Mutations in an antibody Fv against a Bacillota acyl carrier protein

Target, an acyl carrier protein from Bacillota: MEELVIKNLMEQLELSRDEITPDSRFVEDFSMDSLDMVEMLIDLEKQTGIKIPNEEIKDIRTVGELVRYLEAKKG

Starting Fv: VH: QVQLVQSGAEVKKPGASVKVSCKASGYTFTSYTMHWVRQAPGQGLEWMGRINPKNGVTKYAPRLQDRVTMTRDTSTSTVYMELSSLRSEDTAVYYCARLLWISKGYWGQGTTVTVSS VL: DVVMTQSPLSLPVTLGQPASISCKSSQSLLYGDDVILLNWFQQRPGQSPRRLIYWGNLRDSGVPDRFSGSGSGTDFTLKISRVEAEDVGVYYCMQFDTSPPTFGQGTRLEIK

Predicted structure:
């Protein structure tokens, strides 16, 4: 799951792998707004089948938090 | 469709500056970082730096950092690369590029900069 | 910086024959078990580069299936199963494990 999230961020943000860590913050470190987040989450949904409800998106602030959320949903 | 259209060729003298533009279309300009890569005649590719167009934050190759400046204009979906204190070894084709895009990599058509006395 | 070393630098090939281009990195480009942090680019004479292979082995859209990428760790290969006249150009590998991204010095493919 972490591997997949990092790949999607690297492609969207044009970053090298070492520029993304579990502590990286989507807003503060990557300057992602709500449209950026939705775009990433749509791409991840295509690959995982997991849809994140809009009400829960605001509670996901870091790469690590997103990975943990997706891993919990996978079971 | 994604397009990256660059400004025209430039001829400069040593010590001058050059500013190359790259106008993007076909995608959300502020959502994706833009890279600049150059290629001297008969040589390989050299990464120069990148700019995040949303906030203007840049990262430059260390050996160019003192001379390169990248900026953007979100109202025209355009990034700029300026190289100062030009030398003859800066003669190259300069490309803007999206290097890691999922479906396709996109490169501008290139801008030839010739530095000669 | 991660050093990318290509061989050969010049590759004359008979039309219709296979070609193989090597790329070696100064550090592993393997992330996890199977993610390869390496792309391949082709630059035909007088043109901008274009991406051929991404993530080590995936062909970009419109790239013929005679192109394939392979390798792991520090050793990577681009193969062309049957060289055609349109394949003349320079081929570059690029790593994106560690910033700044870096390119190999290029391999010029020629028809002999």
């Amino acid at each position: 799951m972490e591997e997949l999230v990092i790949k999607n961020l690297m492609e969207q943000l044009e970053l090298s792998r070492d520029e993304i860590t579990p502590d990286s913050r989507f807003v503060e470190d990557f300057s992602m707004d709500s449209l950026d987040m939705v775009e990433m989450l749509i791409d991840l949904e295509k690959q995982t089948g997991i849809k994140i409800p809009n009400e829960e998106i605001k509670d996901i602030r870091t790469v690590g938090e997103l990975v943990r959320y997706l891993e919990a949903k996978k079971g | 469709q994604v397009q990256l259209v660059q400004s025209g060729a430039e001829v400069k003298k040593p010590g001058a500056s050059v500013k190359v533009s790259c106008k993007a279309s076909g995608y959300t300009f502020t959502s994706y970082t833009m890279h600049w890569v150059r290629q001297a005649p008969g040589q390989g590719l050299e990464w120069m730096g990148r700019i995040n167009p949303k906030n203007g934050v840049t990262k430059y190759a260390p050996r160019l950092q003192d001379r390169v400046t990248m900026t953007r204009d979100t109202s025209t979906s355009t990034v700029y690369m300026e190289l100062s204190s030009l030398r003859s070894e800066d003669t190259a084709v300069y490309y803007c590029a999206r290097l890691l895009w999922i479906s396709k990599g996109y490169w501008g058509q290139g801008t030839t900069v010739t530095v000669s006395s | 910086d991660v050093v990318m070393t290509q061989s050969p630098l010049s590759l004359p090939v008979t039309l219709g024959q296979p070609a193989s281009i090597s790329c070696k990195s100064s550090q592993s480009l393997l992330y996890g078990d199977d993610v390869i942090l390496l792309n391949w680019f082709q630059q035909r004479p007088g043109q901008s580069p274009r991406r051929l292979i991404y993530w080590g082995n995936l062909r970009d859209s419109g790239v013929p299936d005679r192109f394939s990428g392979s390798g792991s760790g520090t050793d990577f290969t681009l193969k062309i199963s049957r060289v055609e006249a349109e394949d003349v150009g320079v081929y570059y590998c690029m790593q994106f494990d560690t910033s700044p991204p870096t390119f190999g010095q290029g391999t010029r493919l020629e028809i002999k």

The site was a largely acidic surface comprising the helix from Glu2 to Leu13, the loop beginning at Glu14, the helical residues Arg17 to Glu19, and a patch around Ser31, Asp33 and Asp36. Target residues have no prefix here, while H: and L: mark the binder's heavy and light chains, each numbered sequentially. All structures and judgments of binding came from computation, not experiment.

1. L:Asp97Ala caused a large predicted loss against the starting design. In CDR-L3, the aspartate had formed a salt bridge with Arg17 and backbone hydrogen bonds with Arg17 and Asp18. The mutant could not be placed reliably on the target, so the cause of the loss remained uncertain.

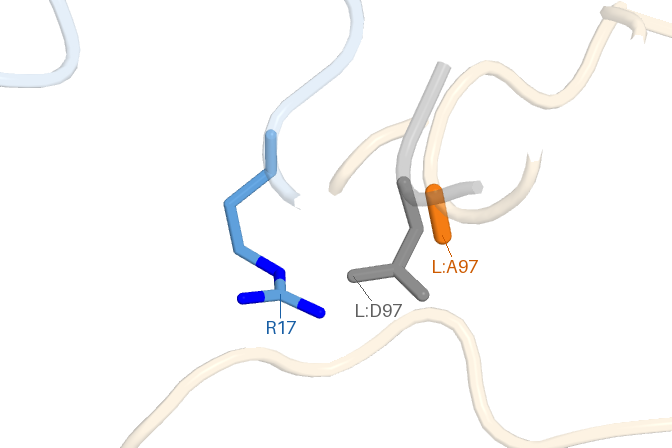
L:Asp97Ala is overlaid on the earlier pose, with the old side chain gray, the new one orange and the target's Arg17 blue. Each close-up shows one of several predicted models, with close polar atoms joined by dashes; the text counts only contacts that most of the models share.

2. L:Tyr31Lys also gave a large predicted loss. The CDR-L1 tyrosine had rested against Glu3, Ile6 and Arg17. Lysine probably replaced that broad ring surface poorly, although no dependable model of the complex emerged to confirm this.

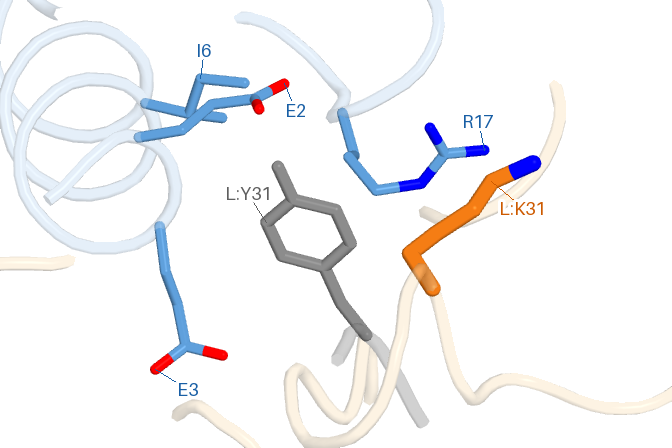
L:Tyr31Lys is overlaid on the earlier pose beside Glu3, Ile6 and Arg17.

3. H:Lys54Arg + H:Leu99Arg produced a large predicted gain and became the running best. In CDR-H2, the lysine had paired with Asp33 and Asp36, whereas arginine paired only with Asp36 in this model. In CDR-H3, the leucine's backbone hydrogen bond to Glu14 gave way to an arginine that lay against Glu14 and bonded to the Glu11 backbone. Nearby, H:Trp101 gained packing with Met10 and Glu14. Added positive charge plausibly suited the acidic site, but this design alone could not divide the credit.

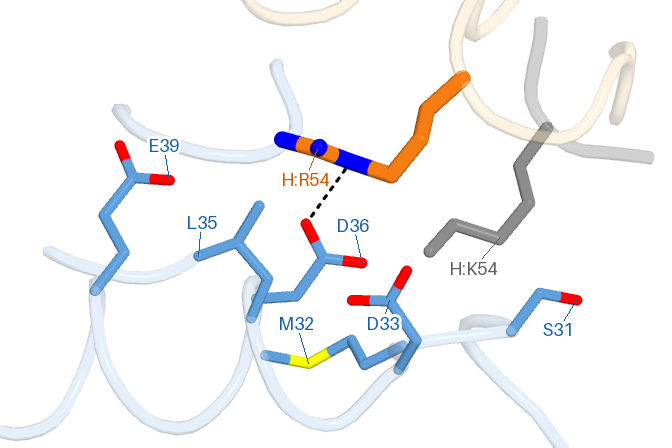
H:Lys54Arg is shown near Ser31, Asp33 and Asp36.

4. L:Tyr31Asn brought a predicted loss against the new running best. Asparagine only grazed Glu3 and Arg17 and no longer reached Ile6, while L:Val35 lost contact with Glu3. The small amide seemed unable to cover the surface that the ring had occupied.

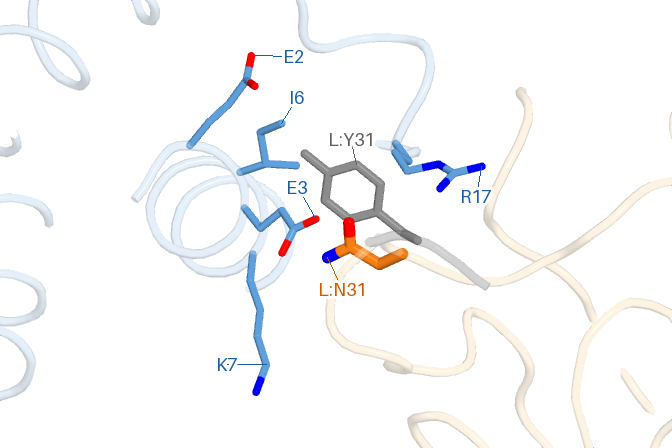
L:Tyr31Asn is shown with Glu3, Ile6 and Arg17.

5. H:Ile102Gly yielded a predicted gain and was carried forward. Isoleucine had leaned on Glu11; glycine gave up that contact and formed a backbone hydrogen bond to Glu14. H:Trp101 also gained a bond to the Met10 backbone. Removing the branched side chain may have let CDR-H3 turn another amide toward the Glu14 carboxylate.

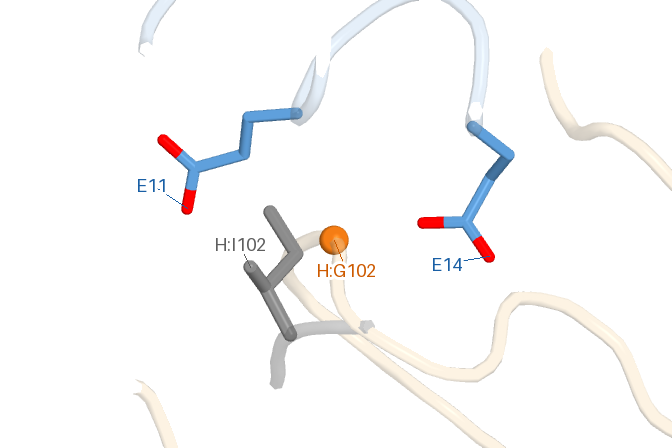
H:Ile102Gly appears beside Glu11 and Glu14.

6. With H:Arg99Leu + H:Trp101Phe came a large predicted loss. In the running best, the arginine lay against Glu14 and now bonded to the Gln12 backbone, whereas leucine scarcely reached Glu14. Phenylalanine preserved the tryptophan's packing but, lacking a ring NH, lost its hydrogen bonds to the Met10 and Leu15 backbones. The bond from H:Gly102 to Glu14 also disappeared. This comparison did not separate the two mutations.

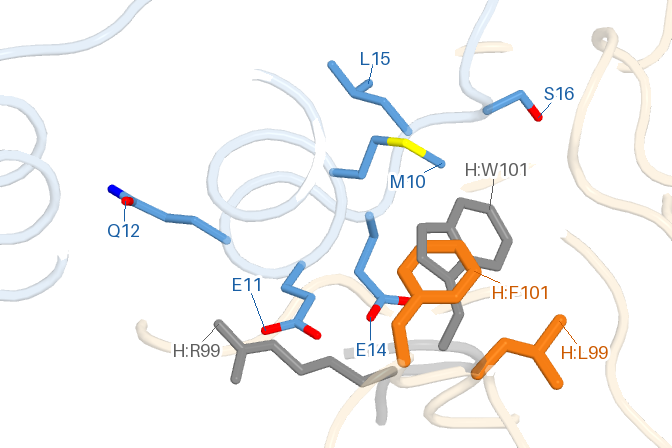
H:Arg99Leu + H:Trp101Phe is shown with Met10, Gln12, Glu14 and Leu15.

7. H:Ser103Glu + L:Tyr31Arg led to a predicted loss. The serine had made no steady contact, and glutamate put a negative charge near Glu11. Arginine kept the tyrosine's contact with Arg17, now between like charges, and lost those with Glu3 and Ile6. The L:Asp97 salt bridge was lost too. Repulsion at either position, or reduced packing, could have contributed.

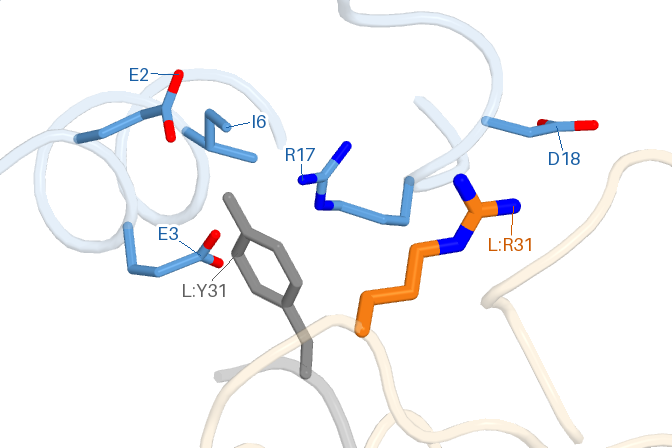
L:Tyr31Arg appears with Glu3, Ile6 and Arg17.

8. For H:Arg54Lys + L:Phe96Asp, the predicted loss was large. The arginine by now bridged both Asp33 and Asp36 and touched Leu35; lysine kept the bridges and exchanged the Leu35 contact for a bond to the Ser31 backbone. Aspartate retained the phenylalanine's contacts with Met10 and the Arg17 backbone, but H:Thr33 and H:Arg99 lost their packing against Glu14. A carboxylate beside nonpolar Met10 may have been costly, although that mutation was not tested alone.

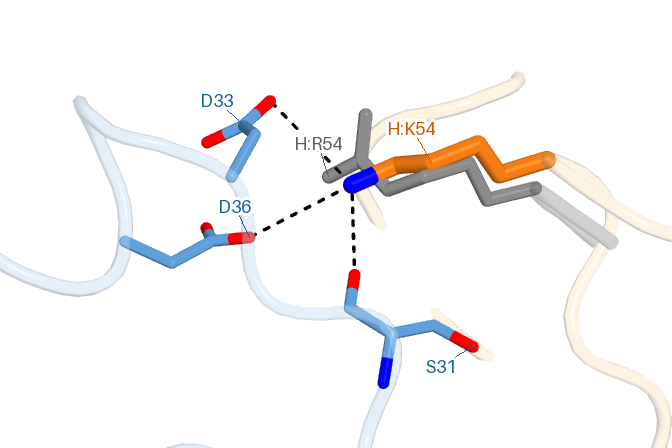
H:Arg54Lys is shown near Ser31, Asp33 and Asp36, with the old binder overlaid on the new pose.

9. H:Trp101Arg + L:Thr98Arg resulted in a large predicted loss. H:Arg101 still lay against Met10 and Glu14 but lacked the tryptophan's Leu15 packing and its bond to the Met10 backbone. L:Arg98 added a salt bridge to the threonine's contact with Asp18, yet also approached the positive Arg17. Either new charge may have been poorly placed, despite the target's overall acidity.

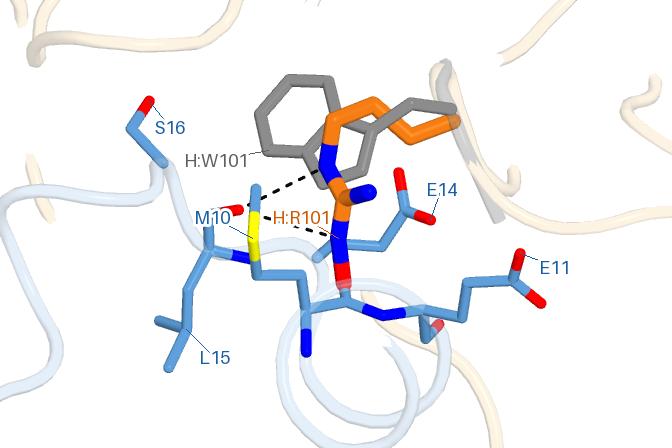
H:Trp101Arg is shown beside Met10, Glu14 and Leu15.

10. H:Arg99Leu on its own gave a large predicted loss. Leucine made a backbone hydrogen bond to Glu14 but replaced neither the arginine's packing there nor its bond to the Gln12 backbone. This isolated the value of H:Arg99 and suggested that its removal could have accounted for the outcome of design 6.

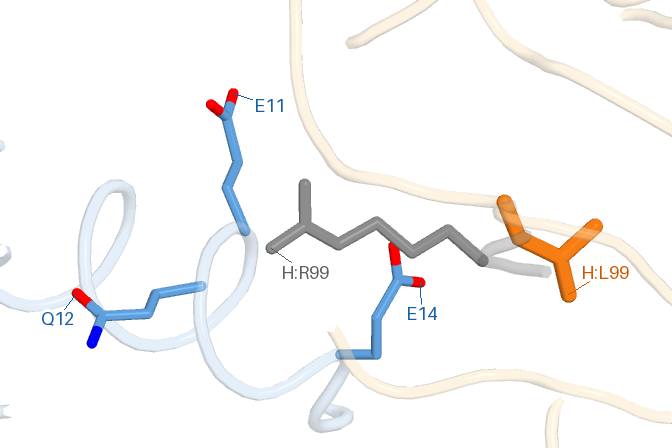
H:Arg99Leu appears with Glu11, Gln12 and Glu14.

11. H:Trp101Lys + L:Asp34Tyr incurred a predicted loss. Lysine stayed in contact with Glu14 and Leu15 but not Met10, which also lost its contact with L:Phe96. Tyrosine removed a negative charge near Glu3 while hardly touching that residue. Poorer coverage of Met10 may have outweighed any relief of repulsion, though the two effects were not separated.

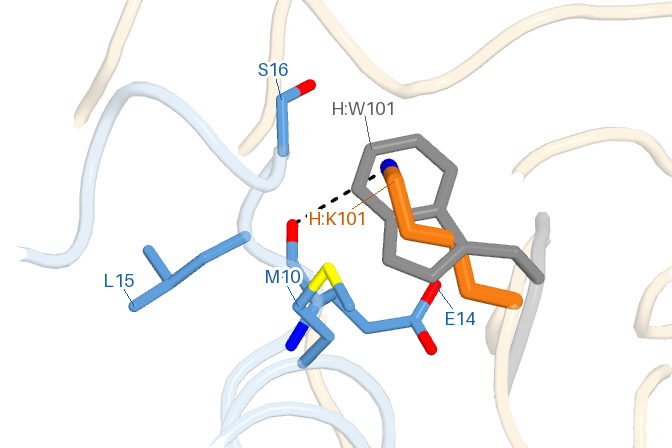
H:Trp101Lys is shown near Met10, Glu14 and Leu15.

12. L:Asp97Arg produced a predicted loss. The backbone hydrogen bonds to Arg17 and Asp18 survived, but the salt bridge gave way to one arginine lying against another. Positive charge so close to Arg17 was probably unfavorable.

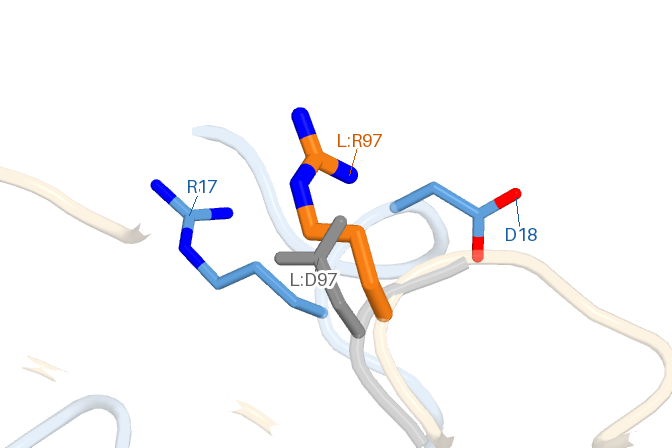
L:Asp97Arg appears beside Arg17 and Asp18.

13. H:Ser103Asn + L:Asp97Ala left predicted binding about unchanged, and the running best stood. Asparagine brushed Glu11, where serine had made no lasting contact. Alanine kept the backbone bonds to Arg17 and Asp18 without the salt bridge, and H:Lys59 gained contact with Glu19. The bridge thus seemed dispensable in this setting. The contacts did not explain the contrast with design 1, although the heavy chain had changed in between.

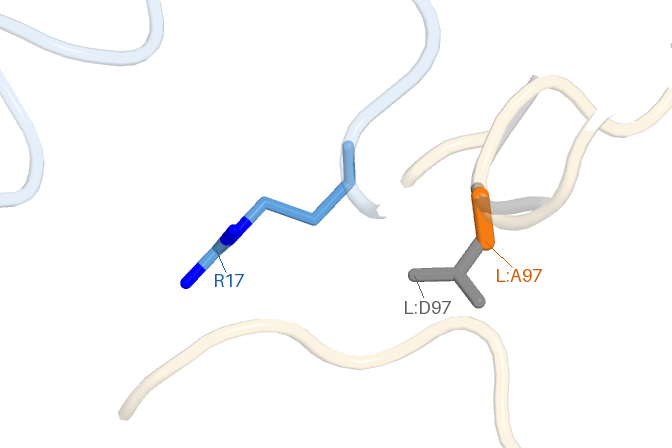
L:Asp97Ala is shown with Arg17.

14. H:Arg99Tyr brought a predicted loss. Like arginine, tyrosine bonded to the Gln12 backbone and lay against Glu14, so the contacts alone gave no explanation. Losing a positive charge near Glu11 and Glu14 was a plausible cause.

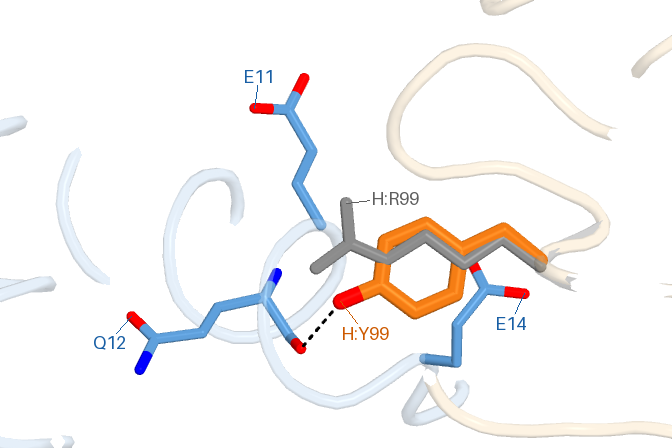
H:Arg99Tyr is shown near Glu11, Gln12 and Glu14.

15. L:Gly32Lys made no appreciable predicted difference and was not kept. Glycine had only skimmed Glu3, whereas lysine rested against it and formed a salt bridge with Glu2. The cost of ordering and desolvating a flexible side chain may have offset these contacts.

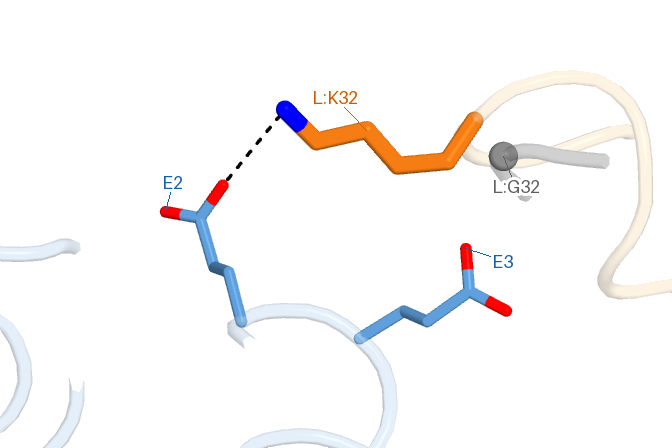
L:Gly32Lys appears beside Glu2 and Glu3.

16. H:Trp101Leu gave a predicted gain and became the running best. Leucine kept the packing against Met10 and Glu14 and the backbone bond to Glu14, while giving up the Leu15 contact and the indole's hydrogen bonds. L:Asp33 also lost both a backbone bond to Glu3 and a like-charge approach to it. A compact nonpolar side chain may have fitted more easily, but the contacts did not clearly explain the gain.

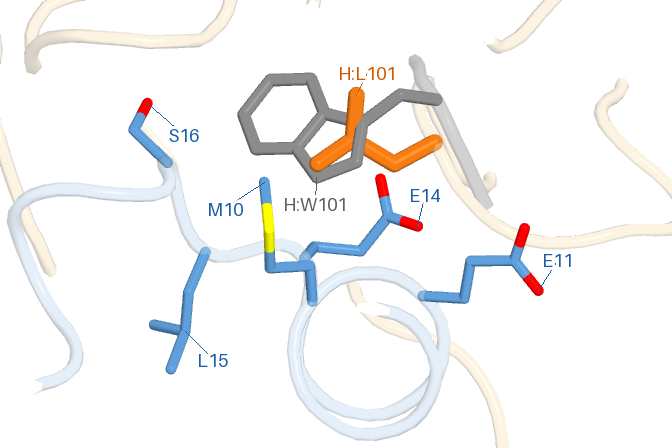
H:Trp101Leu is shown with Met10, Glu14 and Leu15.

Design 16 was the best overall. It carried H:Lys54Arg + H:Leu99Arg + H:Trp101Leu + H:Ile102Gly, with a confidently modelled interface and a large predicted gain over the start.

Final Fv: VH: QVQLVQSGAEVKKPGASVKVSCKASGYTFTSYTMHWVRQAPGQGLEWMGRINPRNGVTKYAPRLQDRVTMTRDTSTSTVYMELSSLRSEDTAVYYCARRLLGSKGYWGQGTTVTVSS VL: DVVMTQSPLSLPVTLGQPASISCKSSQSLLYGDDVILLNWFQQRPGQSPRRLIYWGNLRDSGVPDRFSGSGSGTDFTLKISRVEAEDVGVYYCMQFDTSPPTFGQGTRLEIK

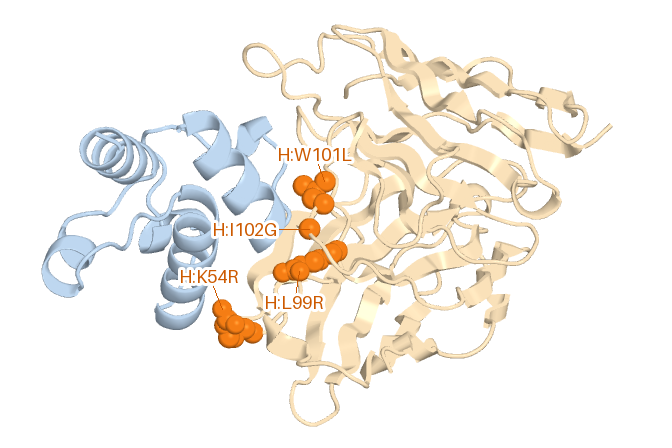
The final complex is shown with the target pale blue, the binder pale orange and the side chains that differ from the start as orange spheres.

The predictions favored a binder that surrounded Glu14 with hydrogen bonds from H:His35 and the backbone of H:Leu100, H:Leu101 and H:Gly102. Single mutations supported positive arginine over leucine or tyrosine at H:99, compact leucine over tryptophan at H:101, and glycine over isoleucine at H:102. In CDR-H2, H:Arg50 and H:Lys59 paired with Glu19, and a basic residue at H:54 met Asp33 and Asp36, with no isolated evidence for arginine over lysine.

On the light chain, the models favored aromatic L:Tyr31 against Glu3, Ile6 and Arg17, and retained hydrophobic cover for Met10 from L:Leu37, L:Trp55 and L:Phe96. CDR-L3 held Arg17 and Asp18 mainly through its backbone. The changes to avoid were a small polar or basic residue at L:31 and positive charge beside Arg17. On the less certain evidence of paired mutations, the predictions also disfavored charged side chains next to Met10 and an acidic one near Glu11.